# Shaping a minibinder for UPF0260 protein CBR65_06545

The target is UPF0260 protein CBR65_06545, from Pseudomonadota.

Target sequence: MAAQVFWRAKTLQEMTPVEWESLCDGCGKCCLHKLEDEDTGDVFYTSVACEYLDHERCQCKAYDHRQMLVPGCVVLTPDSVKDTYWLPDTCAYRLIDEGLPLFDWHPLVSGDPQSVHKAGMSVAGKVVAESAVAEEDLEDYVIRWV

Starting binder: QFERVFRRALARARRARSAEDFLQSLRLLAGRRIVNGAPPPSEEERRRRERSREERERLRERLLRRVLAALQ

In silico complex, binder last:
């Protein structure tokens, strides 16, 4: 008997809150400051992270209060994923919305919550805190490894 | 204000791994929006970008000329 995993069997709208939260691979990329080129619309990530991101665990230190503490923090919903144009190409929410499979290093696939870090796909150890960087200096921190 | 941006552009030119990297950084210095969770640009923001497009182009051209002169 071939049991189908929930992320292949369900649309994002059909998922329970627990299933929804489990889709996050823990990469930490959404907590990076991002710059949009006003002429092209292209989005560039920086190595500058939200001050509430745990740099080693790639977890928000204030997850339950993130919108109060960080007004620009987005909370993804099944309805907002396609409008969240800056999502990384590796983000599970984007992949599933596009009908694509999860990567082998995704924790749901590997069974290892550390596999995103072991595969080098997280921001762990690669970022600087936003408190250390003036907003006008963000262009100096644009990265290519995202 | 221009001199500060010029010094940043010059420092990046000296550190750039390629001409493409430098030109992209120059574009961002002239016109960028921080998108930390923001929705797509509003109609008002799009109009603002349209109105300032020529100014951004002039700034980019001026920065490029000054940087190239400084690297000679």
């Amino acid at each position: 008997m071939a049991a189908q995993v929930f992320w292949r069997a369900k649309t994002l709208q059909e998922m329970t809150p627990v299933e929804w939260e489990s889709l996050c691979d823990g990469c930490g990329k959404c907590c990076l400051h991002k710059l949009e080129d006003e002429d092209t619309g292209d989005v560039f990530y920086t190595s500058v992270a939200c001050e509430y991101l745990d740099h080693e665990r790639c977890q928000c230190k204030a997850y339950d209060h993130r919108q109060m503490l960080v007004p620009g923090c987005v909370v993804l919903t099944p309805d907002s994923v396609k409008d969240t144009y800056w999502l990384p190409d590796t983000c599970a929410y984007r992949l599933i919305d596009e009908g694509l499979p999860l990567f082998d290093w995704h924790p749901l696939v590997s069974g290892d919550p550390q596999s995103v870090h072991k595969a080098g796909m997280s921001v762990a150890g690669k970022v600087v805190a936003e408190s250390a960087v003036a907003e006008e200096d963000l262009e100096d921190y644009v990265i290519r490894w995202v | 204000q221009f001199e500060r941006v010029f010094r940043r552009a010059l420092a990046r030119a000296r550190r750039a791994r390629s001409a493409e990297d430098f030109l992209q950084s120059l574009r961002l210095l002239a016109g960028r929006r921080i998108v930390n969770g923001a929705p797509p640009p509003s109609e008002e923001e799009r109009r603002r970008r349209e109105r300032s497009r020529e100014e951004r182009e002039r700034l980019r051209e001026r920065l490029l000329r000054r940087v190239l002169a400084a690297l000679q």

All structures and binding effects here are computed predictions, not experimental findings.

## The binder's strand and helices

Q: How does I34L + P39G look for binding?

A: Unremarkable, with predicted binding about unchanged. Leu34 packs against target Glu135 and Leu138 as isoleucine did. In the binder's loop, Gly37 gains a backbone hydrogen bond to target Trp86 while Asn36 loses its contacts, perhaps an even trade. The starting design remains the parent, the base for further mutations.

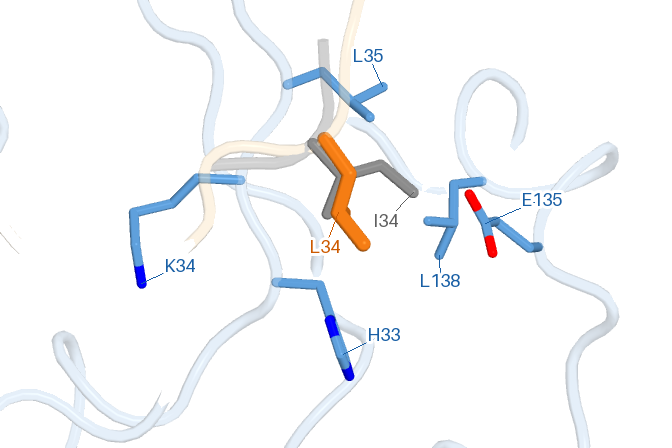
I34L near target Glu135 and Leu138, with the old side chain gray, the new one orange and target residues blue. Here and below, any dashes link polar atoms that lie close in one sampled model; only those that persist from model to model count as bonds in the text.

Q: Would Q24N + L28F likely compromise the binder's hold on the target?

A: Yes, the predicted hold weakens. Phe28 touches more of the target than leucine did, but the shorter Asn24 loses glutamine's hydrogen bond to target Asp37 and its packing on Phe44. Binder Arg27 also loses its salt bridge, so the bigger ring may disturb more than it fills.

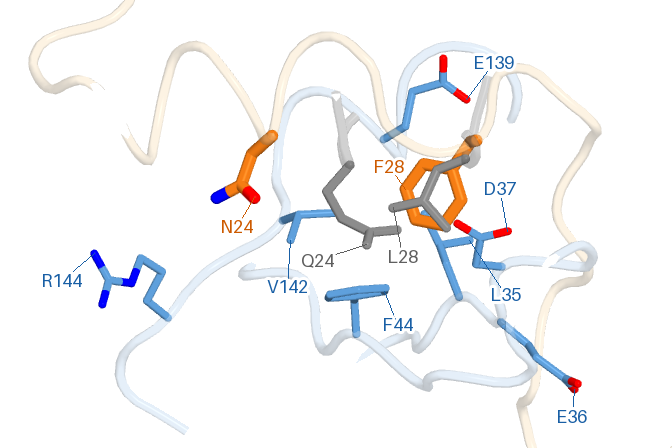
L28F and Q24N near target Asp37, Phe44 and Arg144.

Q: Briefly: D21W + E45Y and binding?

A: The pair is predicted to impair it. Trp21 replaces a salt bridge to target Arg144 with packing. Tyr45 turns a like-charge encounter with target Glu38 into a hydrogen bond, but binder Arg48 loses its bridge there. The lost charge pairs may outweigh the gains.

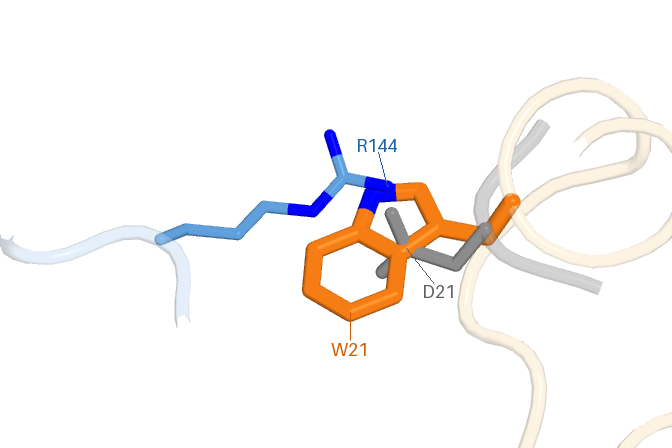
D21W beside target Arg144.

Q: Is E55A something I'd regret ordering, binding-wise?

A: Not really; predicted binding is about the same. Neither side chain at this position in the binder's third helix steadily touches the target. The parent stays.

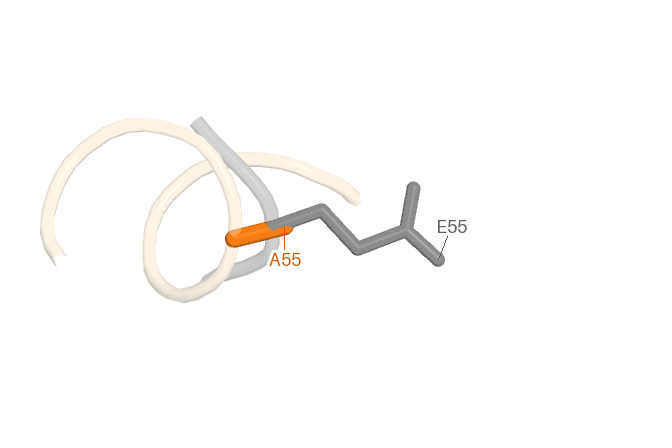
E55A, with no target residue close enough to draw.

## The target's acidic surface

Q: How does R12N + R49E look for binding?

A: Poor; predicted binding deteriorates, and the variant has no reliable pose. In the parent, Arg12 forms a salt bridge with target Asp140, and Arg49 with target Glu36. Removing one positive charge and reversing another plausibly suits this acidic surface badly.

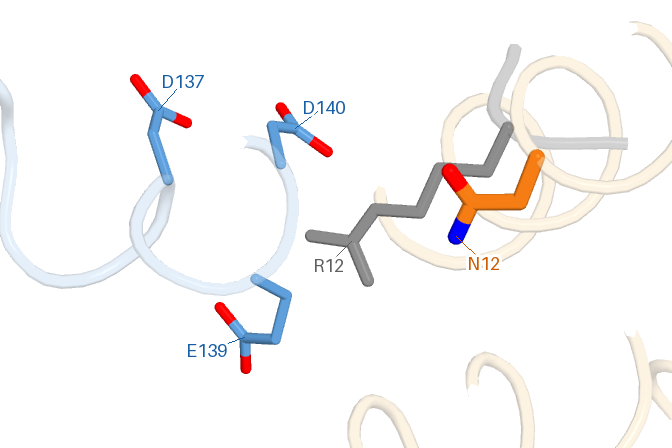
R12N near target Asp137, Glu139 and Asp140.

Q: Would R8E likely compromise the hold?

A: Yes, a weaker hold is predicted. Arg8, in the binder's first helix, pairs with target Asp137 and Asp140. Glutamate loses those bridges and sits near Asp137, presumably replacing attraction with repulsion.

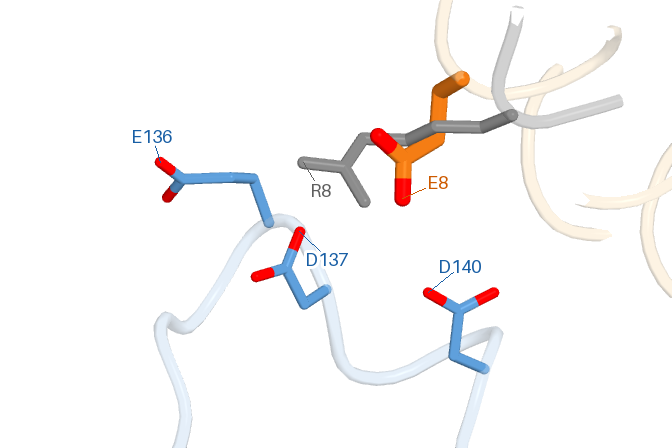
R8E near target Glu136, Asp137 and Asp140.

Q: Briefly: L28N + E45F and binding?

A: They impair it in the model, leaving the pose uncertain. The parent's Leu28 rests on target Asp37 and Phe44, and polar asparagine may be a poor substitute. Phe45 removes an acid near target Glu38, but its effect cannot be separated.

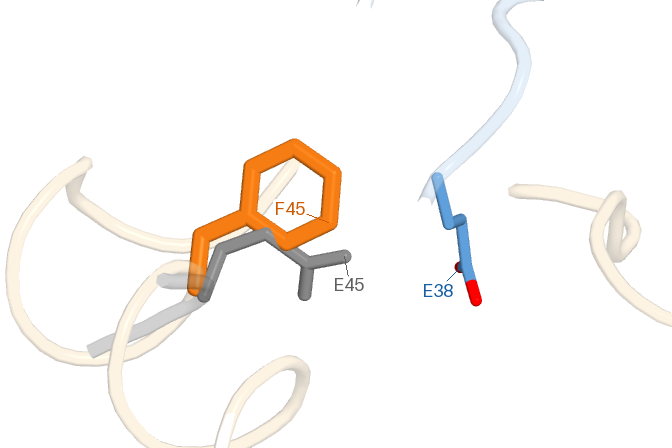
E45F laid onto the parent's pose, beside target Glu38.

Q: Would I regret ordering Q24L + I34R, binding-wise?

A: Not really; expected binding barely changes. Leu24 keeps the packing on target Phe44 but drops the hydrogen bond to Asp37. Arg34 exchanges packing on target Leu138 for a salt bridge to Glu135. These trades may cancel, and the parent stays.

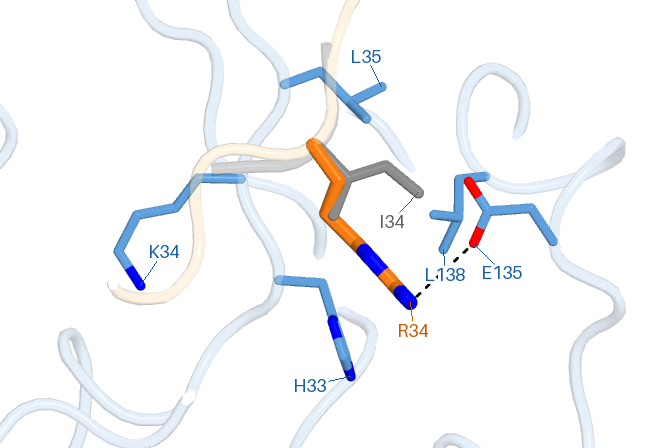
I34R near target His33, Glu135 and Leu138.

## Around target Phe44 and Glu139

Q: How does R12M + Q24I look for binding?

A: Promising: predicted binding improves. Met12 gives up arginine's salt bridge but still lies against target Glu139 and Asp140, while binder Arg8 gains a bridge to Glu139. Ile24 loses glutamine's hydrogen bond and packs on target Phe44 and Arg144. Nonpolar packing may repay the lost polar bonds, though neither mutation is isolated. This variant becomes the parent.

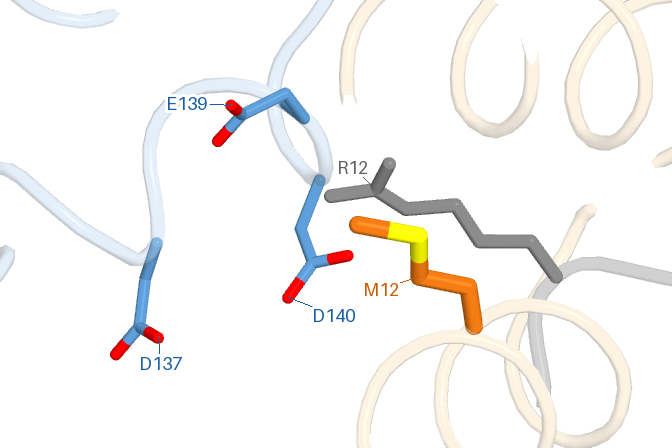
R12M near target Glu139 and Asp140.

Q: Would R32Y + I34R likely compromise the hold?

A: Yes, the modelled hold loosens. Tyr32 keeps arginine's packing, but its link to target Glu139 becomes a neutral hydrogen bond, and the bond to the Glu135 backbone disappears. Arg34 bridges to target Glu135 but leaves Leu35. Since I34R appeared earlier in a neutral pair, suspicion leans toward R32Y.

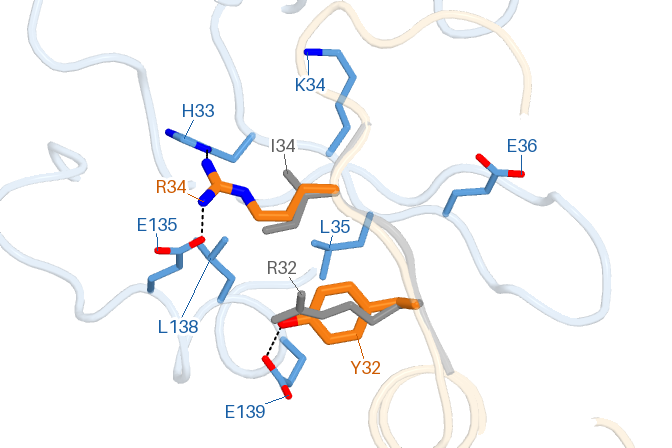
R32Y and I34R near target Leu35, Glu135 and Glu139.

Q: Briefly: S25F and binding?

A: It is predicted to improve it. Ser25, in the binder's second helix, hydrogen-bonds to the backbone of target Glu139; phenylalanine instead packs against Glu139 and Asp140. Even acidic residues have carbon surfaces for a ring to cover, which may explain the gain. Binder Arg27 also gains contacts with target Thr40, Asp42 and Phe44. The parent now includes S25F.

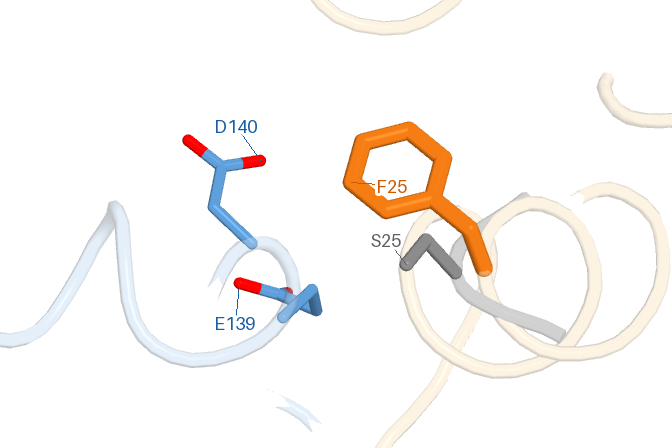
S25F beside target Glu139 and Asp140.

Q: Is I24L + N36L an order I'd regret, binding-wise?

A: Probably; predicted binding gets worse. Leu24 still meets target Phe44, but binder Arg27 loses its recent gains. Leu36 packs on target Cys31, abandoning asparagine's hydrogen bond and packing with His33. Either loss could matter.

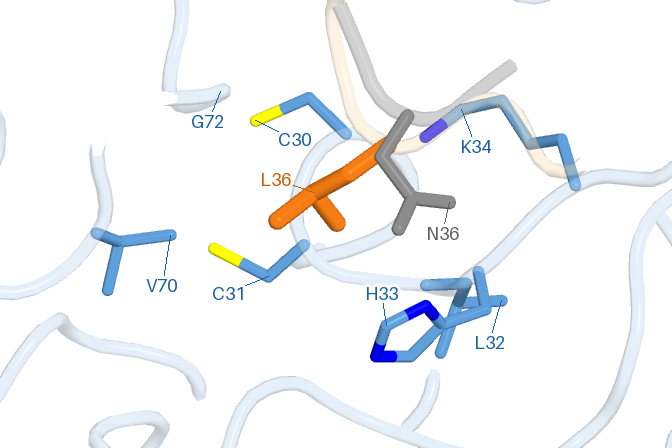
N36L near target Cys31, His33 and Lys34.

Q: How does I24M + R27K look for binding?

A: Poor; computed binding declines. Met24 keeps target Phe44 and adds Val142. Lys27 bridges only to target Asp37, whereas arginine also engaged Thr40, Asp42 and Phe44. Lysine preserves the charge but lacks arginine's broad, flat tip, a plausible cause.

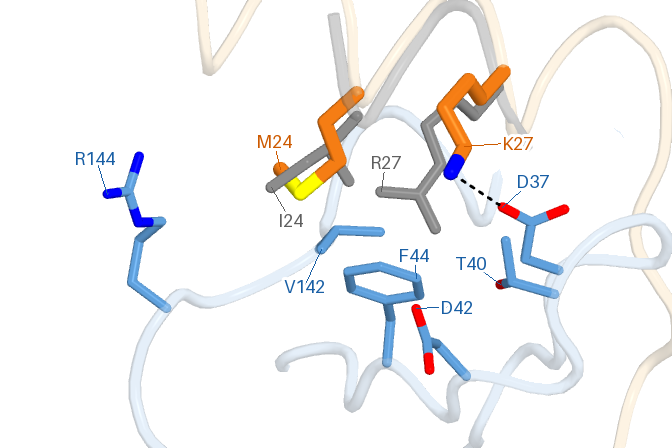
R27K and I24M near target Asp37, Asp42, Phe44 and Val142.

## The strand pairing and adjoining loops

Q: Would I34L + V35R likely compromise the hold?

A: Yes, the hold is expected to weaken. Val35 pairs its backbone with target Lys34 and packs on Glu36, Tyr85 and Trp86; Arg35 hardly reaches the target. Leu34 leaves target Glu135 and Leu138 to take over that pairing, suggesting the strand slips out of register. I34L caused no such shift earlier, so V35R is the likelier cause.

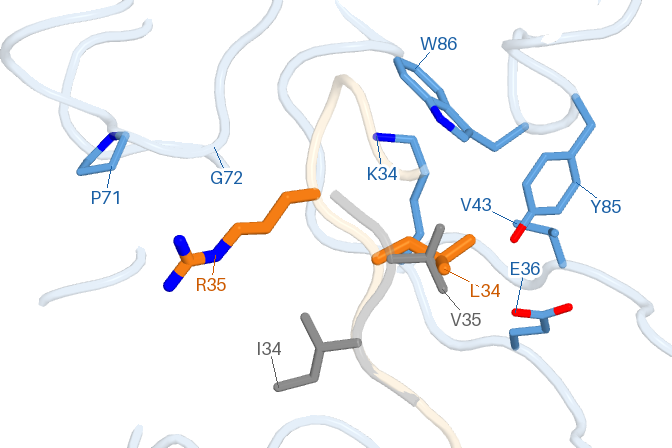
I34L and V35R near target Lys34, Glu36, Tyr85 and Trp86.

Q: Briefly: L29F + G31E and binding?

A: They impair it severely in the model. Phe29 largely loses leucine's packing on target Glu139. Gly31 had a backbone hydrogen bond with target Glu38; glutamate loses it and puts acid against acid. Repulsion and the loss of glycine's flexibility at the strand's entrance may both contribute.

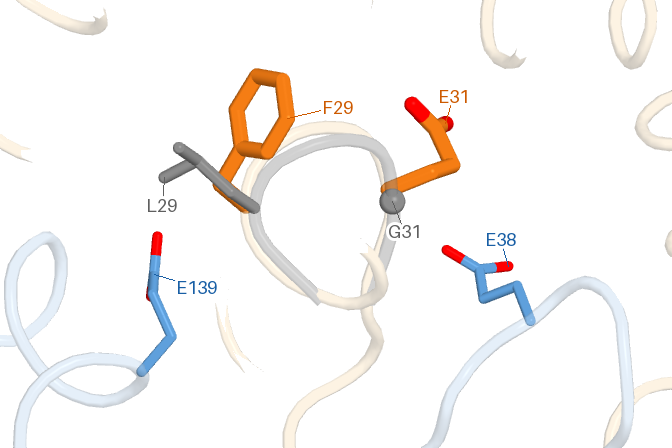
G31E and L29F near target Glu38 and Glu139.

Q: Would I regret ordering V35N + R53N, binding-wise?

A: Probably; predicted binding gets far worse. Asn35 keeps the backbone pairing and hydrogen-bonds to target Tyr85, but loses valine's packing on Glu36, Tyr85 and Trp86. Asn53 forfeits a salt bridge to target Asp39. A nonpolar anchor and a charge pair vanish together, which may explain the large drop.

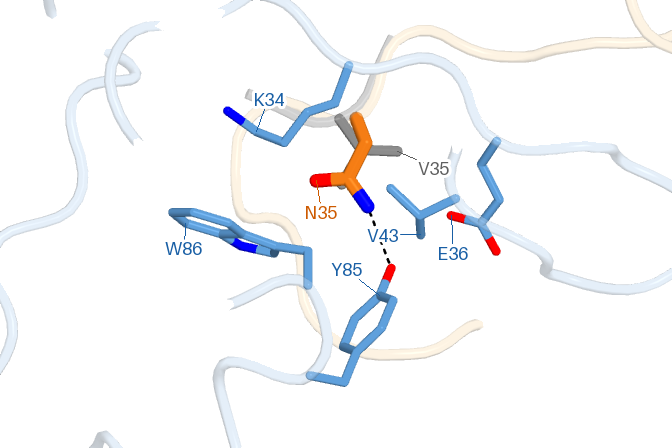
V35N near target Lys34, Tyr85 and Trp86.

Q: How does R33F look for binding?

A: Poor; modelled binding deteriorates. Phe33 retains the backbone pairing with target Glu36 and packs against it, but loses arginine's salt bridge there and its hydrogen bond to Tyr85. Packing apparently cannot replace those polar links.

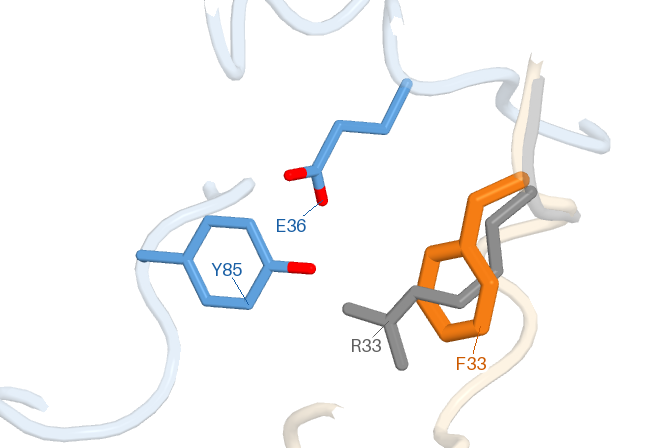
R33F near target Glu36 and Tyr85.

Q: Would A30V + P39G likely compromise the hold?

A: Unlikely; the predicted hold tightens. Position 30 has no steady target contact before or after, and Gly39, like proline, only grazes the target. Nearby, binder Gly37 gains a backbone hydrogen bond to target Trp86, and binder Ala38 packs on Val74. Glycine may let the loop settle, but P39G brought the same Trp86 bond earlier, alongside I34L, without a gain, so the contacts don't fully explain this. Both mutations are kept.

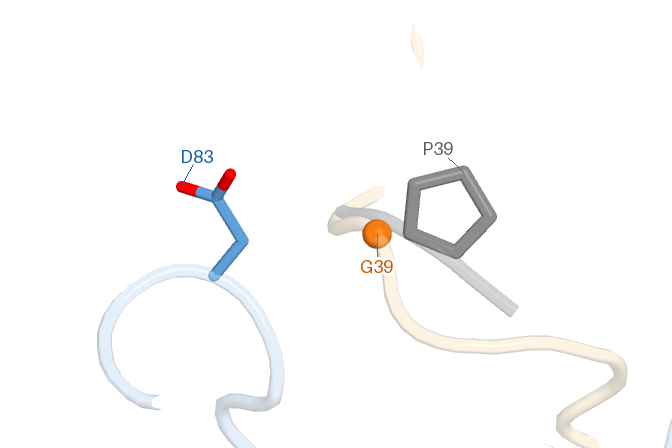
P39G near target Asp83.

## What the target wants

The best design carries R12M + Q24I + S25F + A30V + P39G. It is predicted to bind far better than the starting design, with a confidently modelled interface.

Final binder: QFERVFRRALAMARRARSAEDFLIFLRLLVGRRIVNGAGPPSEEERRRRERSREERERLRERLLRRVLAALQ

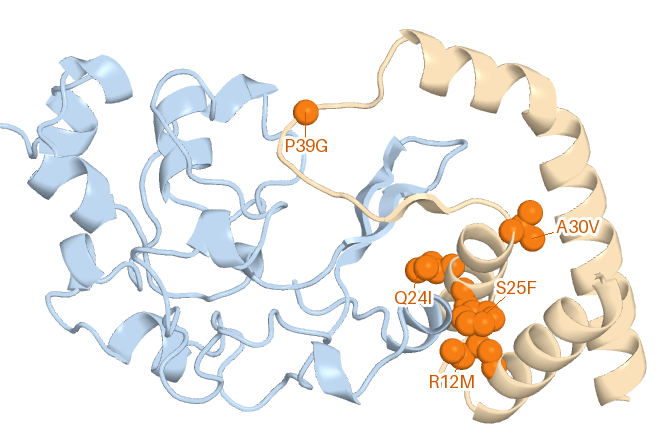
The final complex, target pale blue and binder pale orange, with side chains that differ from the start as orange spheres.

The predictions favor a binder whose Gly31, Arg33 and Val35 pair their backbones with target Glu38, Glu36 and Lys34. They favor positive charge facing the target's acids, most clearly binder Arg8 and Arg33. Variants that replace Arg27, Arg32, Arg49 or Arg53 also fare worse, though each includes a second mutation.

Nonpolar packing complements these charges. Binder Phe25 against target Glu139 and Asp140 has the most direct support. The best design also places Met12 on target Asp140, Ile24 and Leu28 on target Phe44, and Val35 on target Trp86.

The predictions argue against acids at binder position 8 and probably 31 and 49, against polar or charged replacements for Leu28 and Val35, and against trading Arg33's polar bonds for an aromatic ring.